A glutamate sits on a strand of this target, a CBM20 domain-containing protein from Gammaproteobacteria, and offers its negative charge to any approaching binder. Around it lie valines, lysines and a loop carrying a phenylalanine. The binder here is an antibody Fv with a heavy chain (HC) and a light chain (LC). Every structure and effect below is predicted, and none comes from a binding measurement.

Target sequence: MPASGRRAGSVVTVIVAKYDVGFGNSLYIRGEGAGLSWDTSVLMKNVENDVWVWTTNEMTEGMVSFKFLINDSTEHWSSGDNLSASAGETTTVSPSF

Starting design: VH: QVQLVQSGGGVVQPGRSLKLSCLASGYDFGITVSNWVKQRPGRGLEWIGRILQVLDTLHYNQDFKDRFTISRDKSKNTLYLQMNSLRPEDTAVYYCARSEEGEIADWGQGTLVTVSS VL: DIQMTQSPSTLSASVGDRVTITCKASENINGYLSWYQQKPGKAPKLLIYGASTLQTGVPSRFSGSGSGTDFTLTISSLQPDDFATYYCGQYYGFPRTFGQGTKVEVK

Modelled complex:
């Protein structure tokens, strides 16, 4: 595929985190690109027990860089290096904390 | 507003096939979990299976996986249940339903299937 | 499979009564429990998820409690609209399973 869709319609960029944070807890995403910020979190959508989703149709090309937080706590970042996702793709990860 | 509008039921003879439809609106169909649930007359609810649409993965109740197939058409926002080799015990109301955070939350109106000779 | 057992199977009650329905799971389901109301000819309606969280639009006379394997639905003051069959369901594991139902009927 080209680096991003150039059609008037959007492409949907999807980030999926597979991680069971436990009942009553939530997964958040921070990063850079497509309106993400390293300073403020976006609550991910829990679509099933251990499946968390963030989507955007604001990317036409390029990549986002991101990590996850449990309960928007800066003491509970996902471990390892920043992850990346390409515009128009579904990126699935199983983070560790 | 979440809506699930079902169609495709009816009366069929044993051994025949039937395909049920469920039209979804008012939510992002392509990233959610869609389910089918069976309810025999005077009986409780029996989960058939689900499709986790964002990953395009299926999970079936073992009692149904040999004869029933869940599929969908994202362009039509429609969920399907293909039922093959139908038996009298398949006579039931069939519900499509959307899960939210794992729980089955929004239900269609139900489709009656009657299998009789 | 995780078996869900409801008690009682049938309950006779009057408007104004406090109604309690129990649901027991065959193993710990970590609070992944829902309660549903179903009236004849209608689809089930979600009342409570996560054992105790009230679904939007559900009257506050409904409440849920419990943990582990033992769960309770309470209707604090029964109203005419509450005569129905109630089901619990677990979404901890696969297959998803439901209790056999509790019919709440007019005394």
């Amino acid at each position: 595929m080209p680096a991003s869709g150039r059609r008037a319609g959007s492409v949907v960029t999807v980030i999926v985190a597979k991680y069971d944070v436990g009942f009553g807890n939530s997964l958040y995403i921070r990063g850079e690109g497509a309106g993400l910020s390293w300073d403020t979190s976006v609550l991910m959508k829990n679509v099933e027990n251990d499946v968390w989703v963030w989507t955007t149709n604001e990317m036409t090309e390029g990549m986002v860089s991101f990590k996850f937080l449990i309960n928007d706590s800066t003491e509970h970042w996902s471990s390892g290096d920043n992850l990346s996702a390409s515009a128009g793709e579904t990126t699935t990860v199983s983070p560790s904390f | 507003q979440v809506q699930l509008v079902q169609s495709g039921g009816g009366v069929v003879q044993p051994g025949r096939s039937l395909k049920l439809s469920c039209l979804a609106s008012g939510y992002d169909f392509g990233i959610t979990v869609s389910n089918w649930v069976k309810q025999r007359p005077g009986r409780g609810l029996e989960w058939i299976g689900r499709i986790l649409q964002v990953l395009d993965t299926l999970h079936y109740n073992q009692d149904f996986k040999d004869r029933f197939t869940i599929s969908r058409d994202k362009s039509k926002n429609t969920l399907y249940l293909q039922m093959n080799s139908l038996r009298p015990e398949d006579t039931a109301v069939y519900y499509c339903a959307r899960s939210e955070e794992g729980e089955i939350a929004d239900w269609g109106q139900g489709t009656l299937v009657t299998v009789s000779s | 499979d995780i078996q869900m057992t409801q008690s009682p199977s049938t309950l006779s009650a009057s408007v104004g009564d406090r109604v309690t329905i129990t649901c027991k799971a065959s193993e710990n389901i970590n609070g992944y429990l829902s309660w549903y109301q179903q009236k004849p000819g209608k689809a089930p309606k979600l009342l409570i998820y996560g054992a105790s969280t009230l679904q939007t639009g559900v009257p506050s006379r409904f409440s849920g409690s419990g943990s582990g394997t033992d769960f309770t639905l309470t209707i604090s003051s029964l109203q005419p609209d509450d005569f129905a069959t109630y089901y619990c369901g677990q979404y901890y594991g696969f297959p998803r399973t439901f209790g056999q139902g509790t019919k709440v009927e007019v005394k």

Numbering runs sequentially along each chain. Binder residues carry HC or LC, and all others belong to the target.

At the start, that glutamate, Glu48, forms salt bridges with HC Arg50 and LC Arg96 and rests against HC Val33. HC Val54 and HC Leu55 cover Val16, while LC Tyr32 leans on Phe23.

## HC 52 and 101

What happens on changing HC leucine 52 to valine and HC glutamate 101 to leucine? Predicted affinity falls sharply, and the starting design remains the running best.

HC Leu52 only grazes Val47, Glu48 and Val51, while HC Glu101 lies against Asn46 and shares a backbone hydrogen bond with it. The variant cannot be placed reliably on the target, so neither substitution can be singled out.

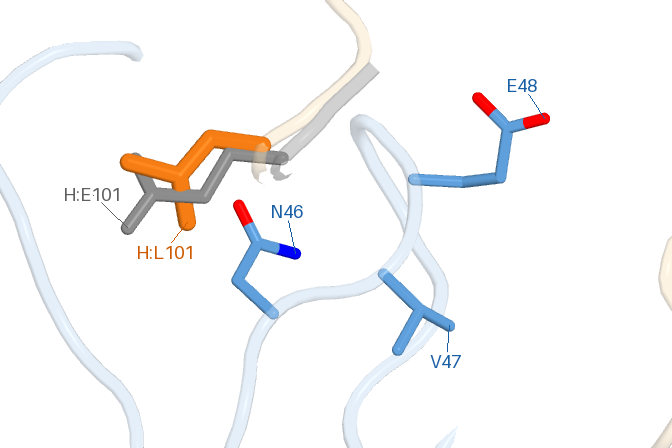
HC glutamate 101 to leucine near Asn46, Val47 and Glu48, with the old side chain gray, the new one orange and target residues blue. In every panel, a dashed line is a polar contact in that particular model; a bond that most other predictions lack is treated as absent in the text.

## HC 31 and 55, LC 96

How about HC isoleucine 31 to histidine, HC leucine 55 to methionine and LC arginine 96 to phenylalanine? Together they are predicted to weaken binding greatly.

Beforehand, HC Ile31 brushes Val47 and Thr55, and HC Leu55 sits against Val16, Lys18 and Thr92. The new arrangement is uncertain, but phenylalanine cannot replace the arginine's salt bridge to Glu48, which is one plausible cost.

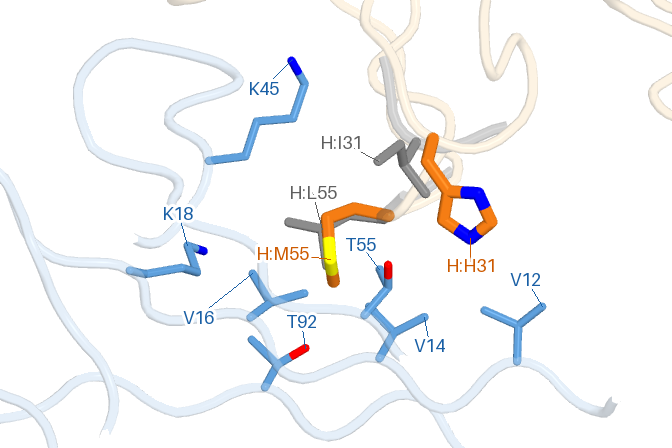
HC leucine 55 to methionine and HC isoleucine 31 to histidine, overlaid on the earlier pose near Val16, Lys18, Lys45 and Thr55.

## HC 33 and 54

Does the site accept HC valine 33 to histidine with HC valine 54 to methionine? The pair is predicted to destabilize the complex severely.

The original valines fit against Glu48 and Val16, respectively. Larger side chains may crowd those spots, though there is no dependable model of the bound variant to confirm it.

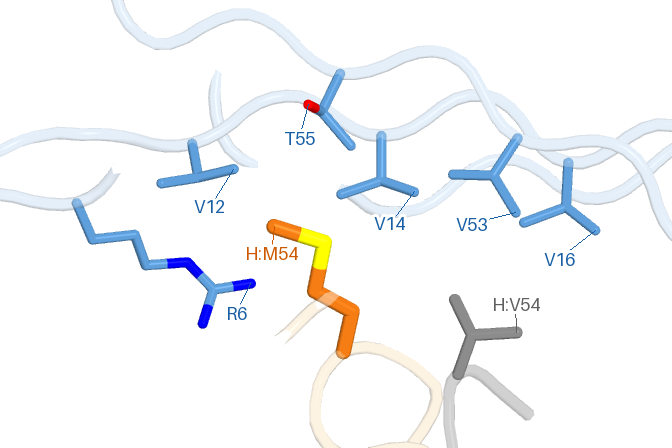
HC valine 54 to methionine beside Val14, Val16 and Val53.

## HC 56 and 101

What follows from HC aspartate 56 to asparagine and HC glutamate 101 to glycine? Predicted affinity rises, and this variant becomes the running best.

HC position 56 has no lasting target contact in either form. HC Gly101 gives up the packing against Asn46 but keeps the backbone hydrogen bond, which needs no side chain, and HC Ile31 settles against Lys45. Glycine's flexibility or the removal of negative charge may help.

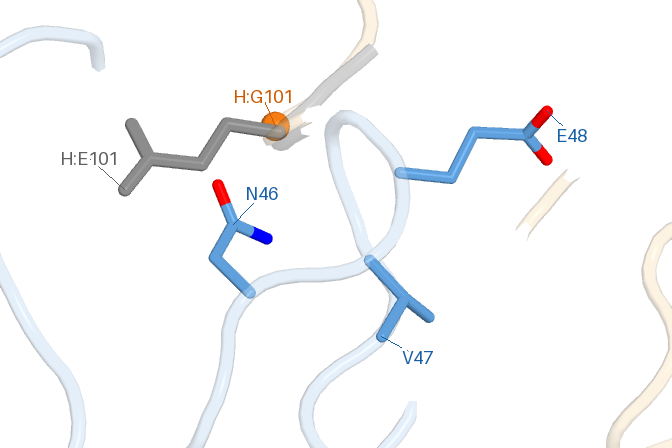
HC glutamate 101 to glycine beside Asn46, Val47 and Glu48.

## LC 91 and 94

How do LC tyrosine 91 to arginine and LC phenylalanine 94 to leucine fare? They are predicted to weaken binding by a wide margin.

LC Arg91 retains the backbone hydrogen bond to Asn49 and adds further hydrogen bonding to it, while LC Leu94 loses a faint touch on Glu48. Elsewhere, packing increases around Glu48 and Asn49, but HC Leu52 leaves Val51 and HC Leu55 leaves Val16. Those hydrophobic losses may outweigh the gains.

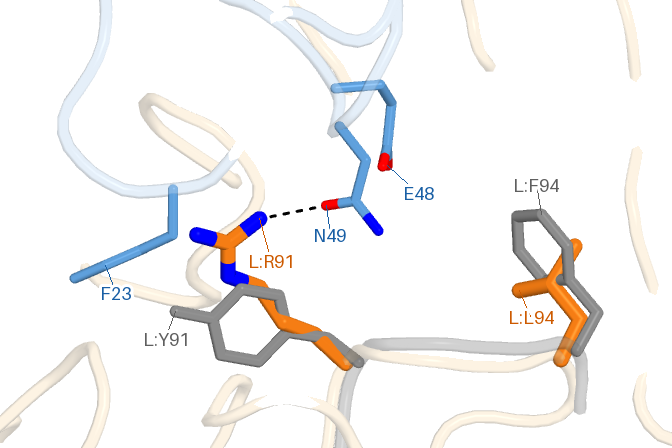
LC tyrosine 91 to arginine and LC phenylalanine 94 to leucine, with Phe23, Glu48 and Asn49.

## HC 55, LC 96

What about HC leucine 55 to isoleucine alongside LC arginine 96 to tryptophan? Predicted affinity falls steeply.

The leucine rests on Val16, whereas the isoleucine only skims Val16, Thr90 and Thr92. The tryptophan lies against Glu48 but offers no opposite charge. Covering a carboxylate while removing a salt bridge is probably costly, and the looser packing may contribute too.

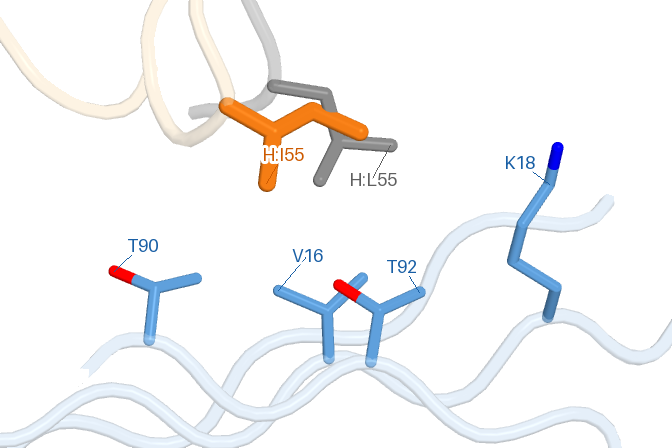
HC leucine 55 to isoleucine among Val16, Lys18, Thr90 and Thr92.

## HC 55 and 102, LC 96

Where do HC leucine 55 to asparagine, HC glycine 102 to valine and LC arginine 96 to asparagine lead? The set is predicted to destabilize the complex greatly.

No trustworthy bound structure emerges. The asparagines remove a hydrophobic partner for Val16 and a charged partner for Glu48. Valine also adds bulk where HC Gly102 just reaches Val47, Glu48 and Asn49. Any of these could matter.

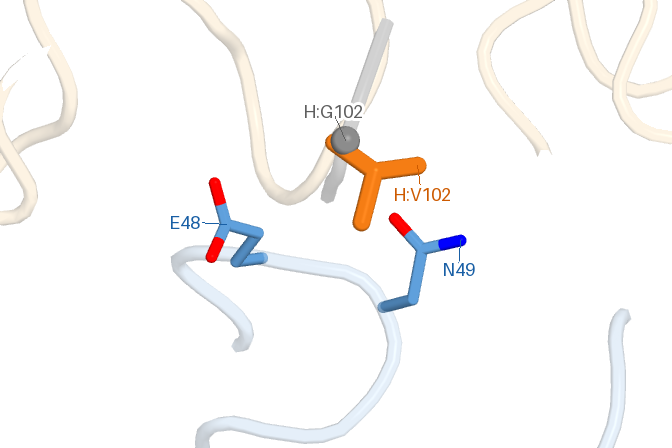
HC glycine 102 to valine, overlaid on the earlier pose beside Glu48 and Asn49.

## LC 53 and 94

What is the effect of LC threonine 53 to serine and LC phenylalanine 94 to tyrosine? Predicted affinity falls, so neither is kept.

LC position 53 grazes Phe23 either way. LC Tyr94 turns a light touch on Glu48 into a hydrogen bond, which looks attractive, so the contacts do not explain the decline.

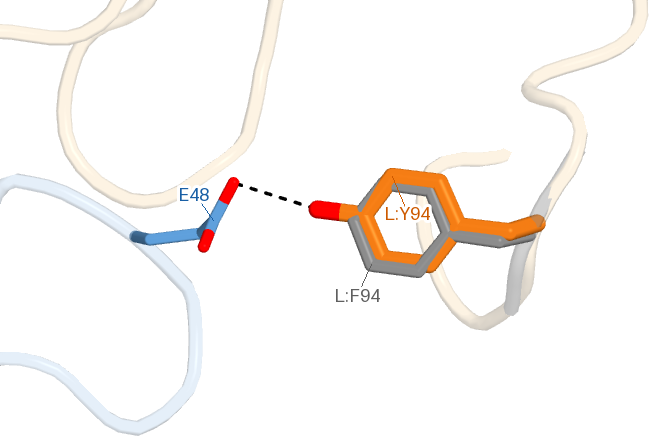
LC phenylalanine 94 to tyrosine next to Glu48.

## HC 57, LC 49

What comes of HC threonine 57 to glutamate and LC tyrosine 49 to glutamate? This variant is predicted to strengthen binding, and both substitutions carry forward.

HC Thr57 has no regular partner, but HC Glu57 forms a salt bridge with Lys18. In the framework, LC Glu49 loses the tyrosine's marginal contact with Phe23. The new charge pair is the likelier explanation, although the substitutions arrive together.

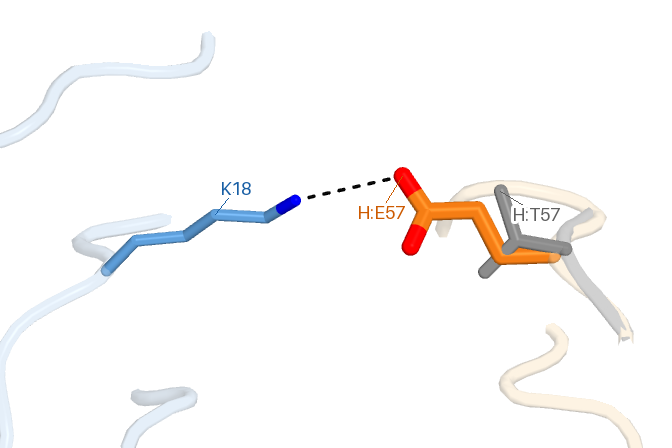
HC threonine 57 to glutamate next to Lys18.

## HC 58, LC 30 and 92

How does the complex respond to HC leucine 58 to threonine, LC asparagine 30 to serine and LC tyrosine 92 to lysine? The combination is predicted to stabilize the complex and becomes the running best.

Glancing contacts become firmer: LC Ser30 nestles against Phe23, and the LC Lys92 backbone hydrogen bonds to Asn49. HC position 58 stays clear of the target. HC Arg98 also no longer sits close to Lys45, which may ease repulsion between their positive charges.

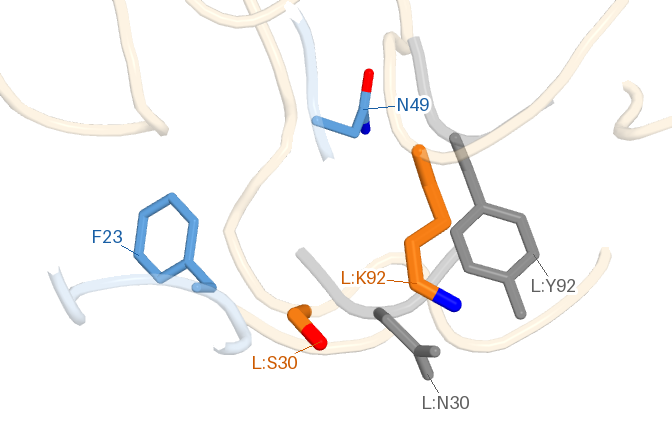
LC tyrosine 92 to lysine and LC asparagine 30 to serine, with Phe23 and Asn49.

## HC 50, LC 31

What do HC arginine 50 to threonine and LC glycine 31 to asparagine bring? They bring a large fall in predicted affinity.

LC Asn31 meets Phe23 more fully than glycine does, but HC Thr50 loses the salt bridge to Glu48. HC Val33, HC Leu52 and HC Val54 also come away from their partners. New packing by HC Leu55 on Val51 and LC Tyr32 on Asn49 apparently cannot compensate.

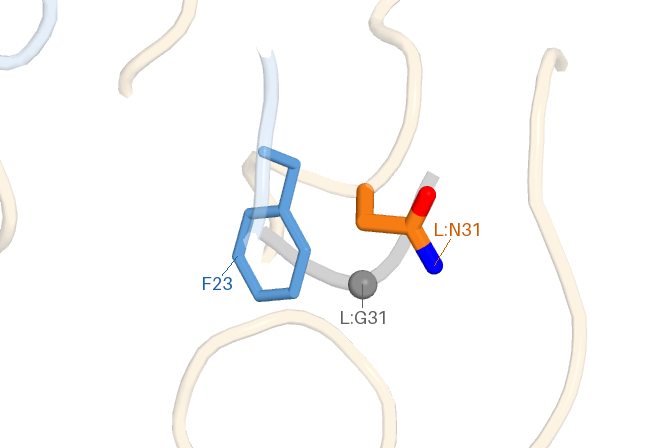
LC glycine 31 to asparagine beside Phe23.

## HC 54 and 102

Is there room for HC valine 54 to leucine and HC glycine 102 to alanine? These modest enlargements are predicted to weaken binding.

HC Leu54 extends beyond Val16 to Val14 and Val53, and HC Ala102 presses on Glu48 and Asn49, which glycine only brushes. Added contact does not account for the loss, though strain in the loops might.

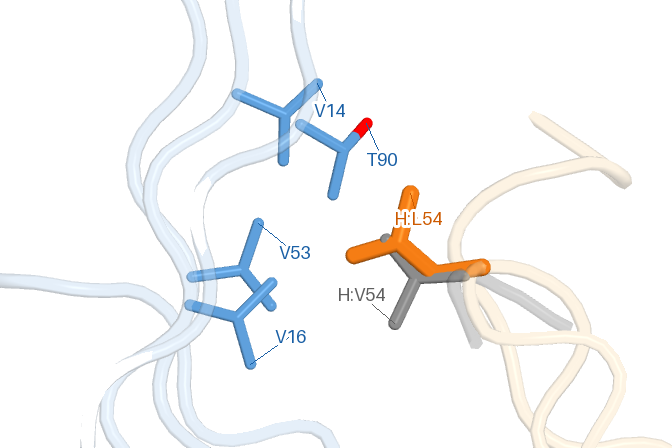
HC valine 54 to leucine among Val14, Val16, Val53 and Thr90.

## HC 32, LC 49

What results from HC threonine 32 to serine and the reversal of LC glutamate 49 to tyrosine? Predicted affinity is essentially unchanged, and the running best stays.

Neither position holds a stable target contact before or after. This supports the inference that HC Glu57 matters more than LC Glu49 in their shared gain.

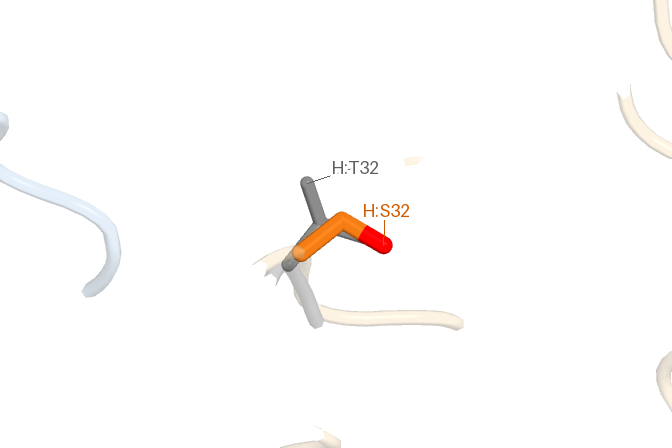
HC threonine 32 to serine, with no target residue near enough to draw.

## HC 55, LC 31 and 32

How do HC leucine 55 to serine, LC glycine 31 to tryptophan and LC tyrosine 32 to leucine perform? They are predicted to destabilize the complex markedly.

LC Tyr32 both lies against Phe23 and hydrogen bonds to its backbone, a combination that a leucine side chain cannot supply. Serine offers Val16 little hydrophobic surface, and tryptophan needs far more space than glycine. These remain possible reasons, since the variant's position on the target is unresolved.

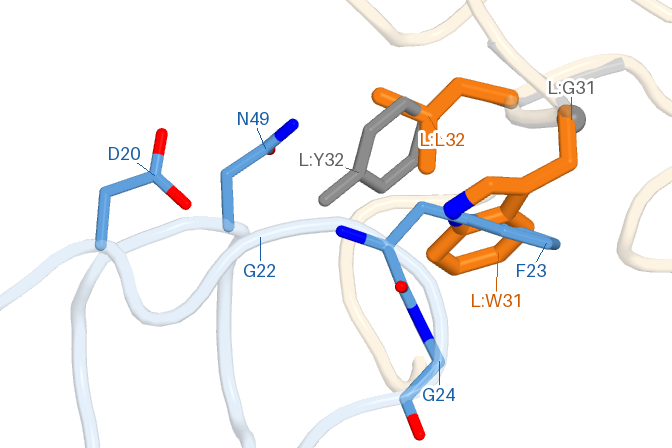
LC tyrosine 32 to leucine and LC glycine 31 to tryptophan, overlaid on the earlier pose near Asp20, Phe23 and Asn49.

## HC 55, LC 31 and 32 again

And HC leucine 55 to arginine, LC glycine 31 to methionine and LC tyrosine 32 to tryptophan? This set is also predicted to weaken binding greatly.

HC Arg55 trades Val16 for packing and a hydrogen bond at Thr92, bringing its positive charge near Lys18. LC Met31 closes in on Phe23, and LC Trp32 contacts Phe23 and Asn49 but lacks the tyrosine's hydrogen bond. Repulsion and the missing interactions probably outweigh the additions.

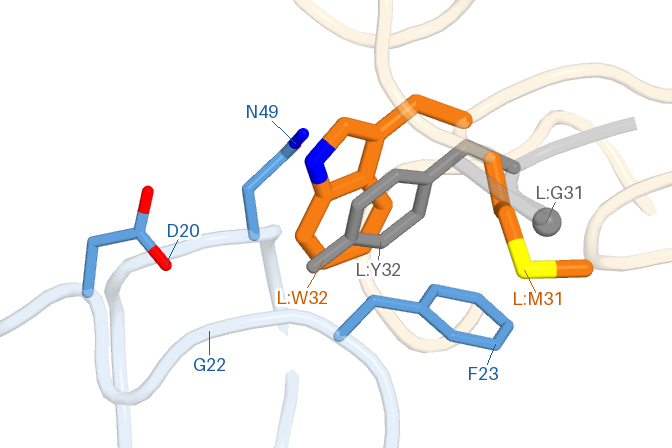
LC tyrosine 32 to tryptophan and LC glycine 31 to methionine, with Asp20, Gly22, Phe23 and Asn49.

## The overall best

The best design carries HC Asn56, HC Glu57, HC Thr58, HC Gly101, LC Ser30, LC Glu49 and LC Lys92. Its predicted affinity is far above that of the start, and its interface is modelled with confidence.

Final design: VH: QVQLVQSGGGVVQPGRSLKLSCLASGYDFGITVSNWVKQRPGRGLEWIGRILQVLNETHYNQDFKDRFTISRDKSKNTLYLQMNSLRPEDTAVYYCARSEGGEIADWGQGTLVTVSS VL: DIQMTQSPSTLSASVGDRVTITCKASENISGYLSWYQQKPGKAPKLLIEGASTLQTGVPSRFSGSGSGTDFTLTISSLQPDDFATYYCGQYKGFPRTFGQGTKVEVK

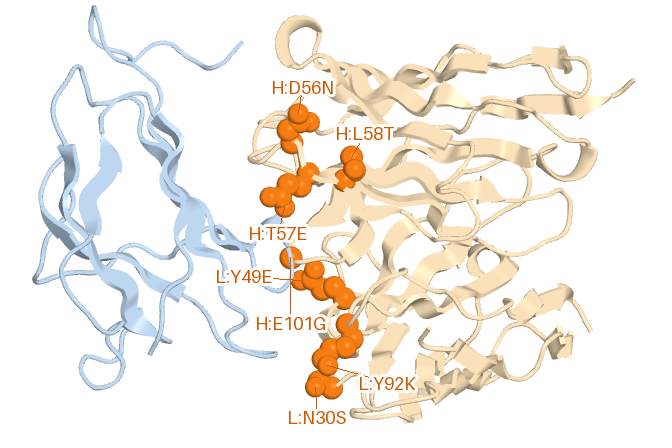
The whole final complex, with the target pale blue, the binder pale orange and side chains that differ from the start as orange spheres.

## What this target wants

The predictions favor matched charges: arginines at HC 50 and LC 96 for Glu48, and probably glutamate at HC 57 for Lys18. They also favor the existing aliphatic side chains, with HC Val33 against Glu48, HC Leu52 on Val51, and HC Val54 and HC Leu55 on Val16.

Phe23 is best served by LC Tyr32 with a small serine at LC 30. Backbone hydrogen bonds complete the interface, from HC Gly101 to Asn46 and from LC positions 91 and 92 to Asn49.

Because every variant combines substitutions, rules for single positions are inferences. Still, the predictions argue against removing either arginine at Glu48, replacing HC Leu55, placing positive charge beside the target's lysines, or enlarging HC Val54, HC Gly102 or LC Gly31, even when the larger side chain makes more contact.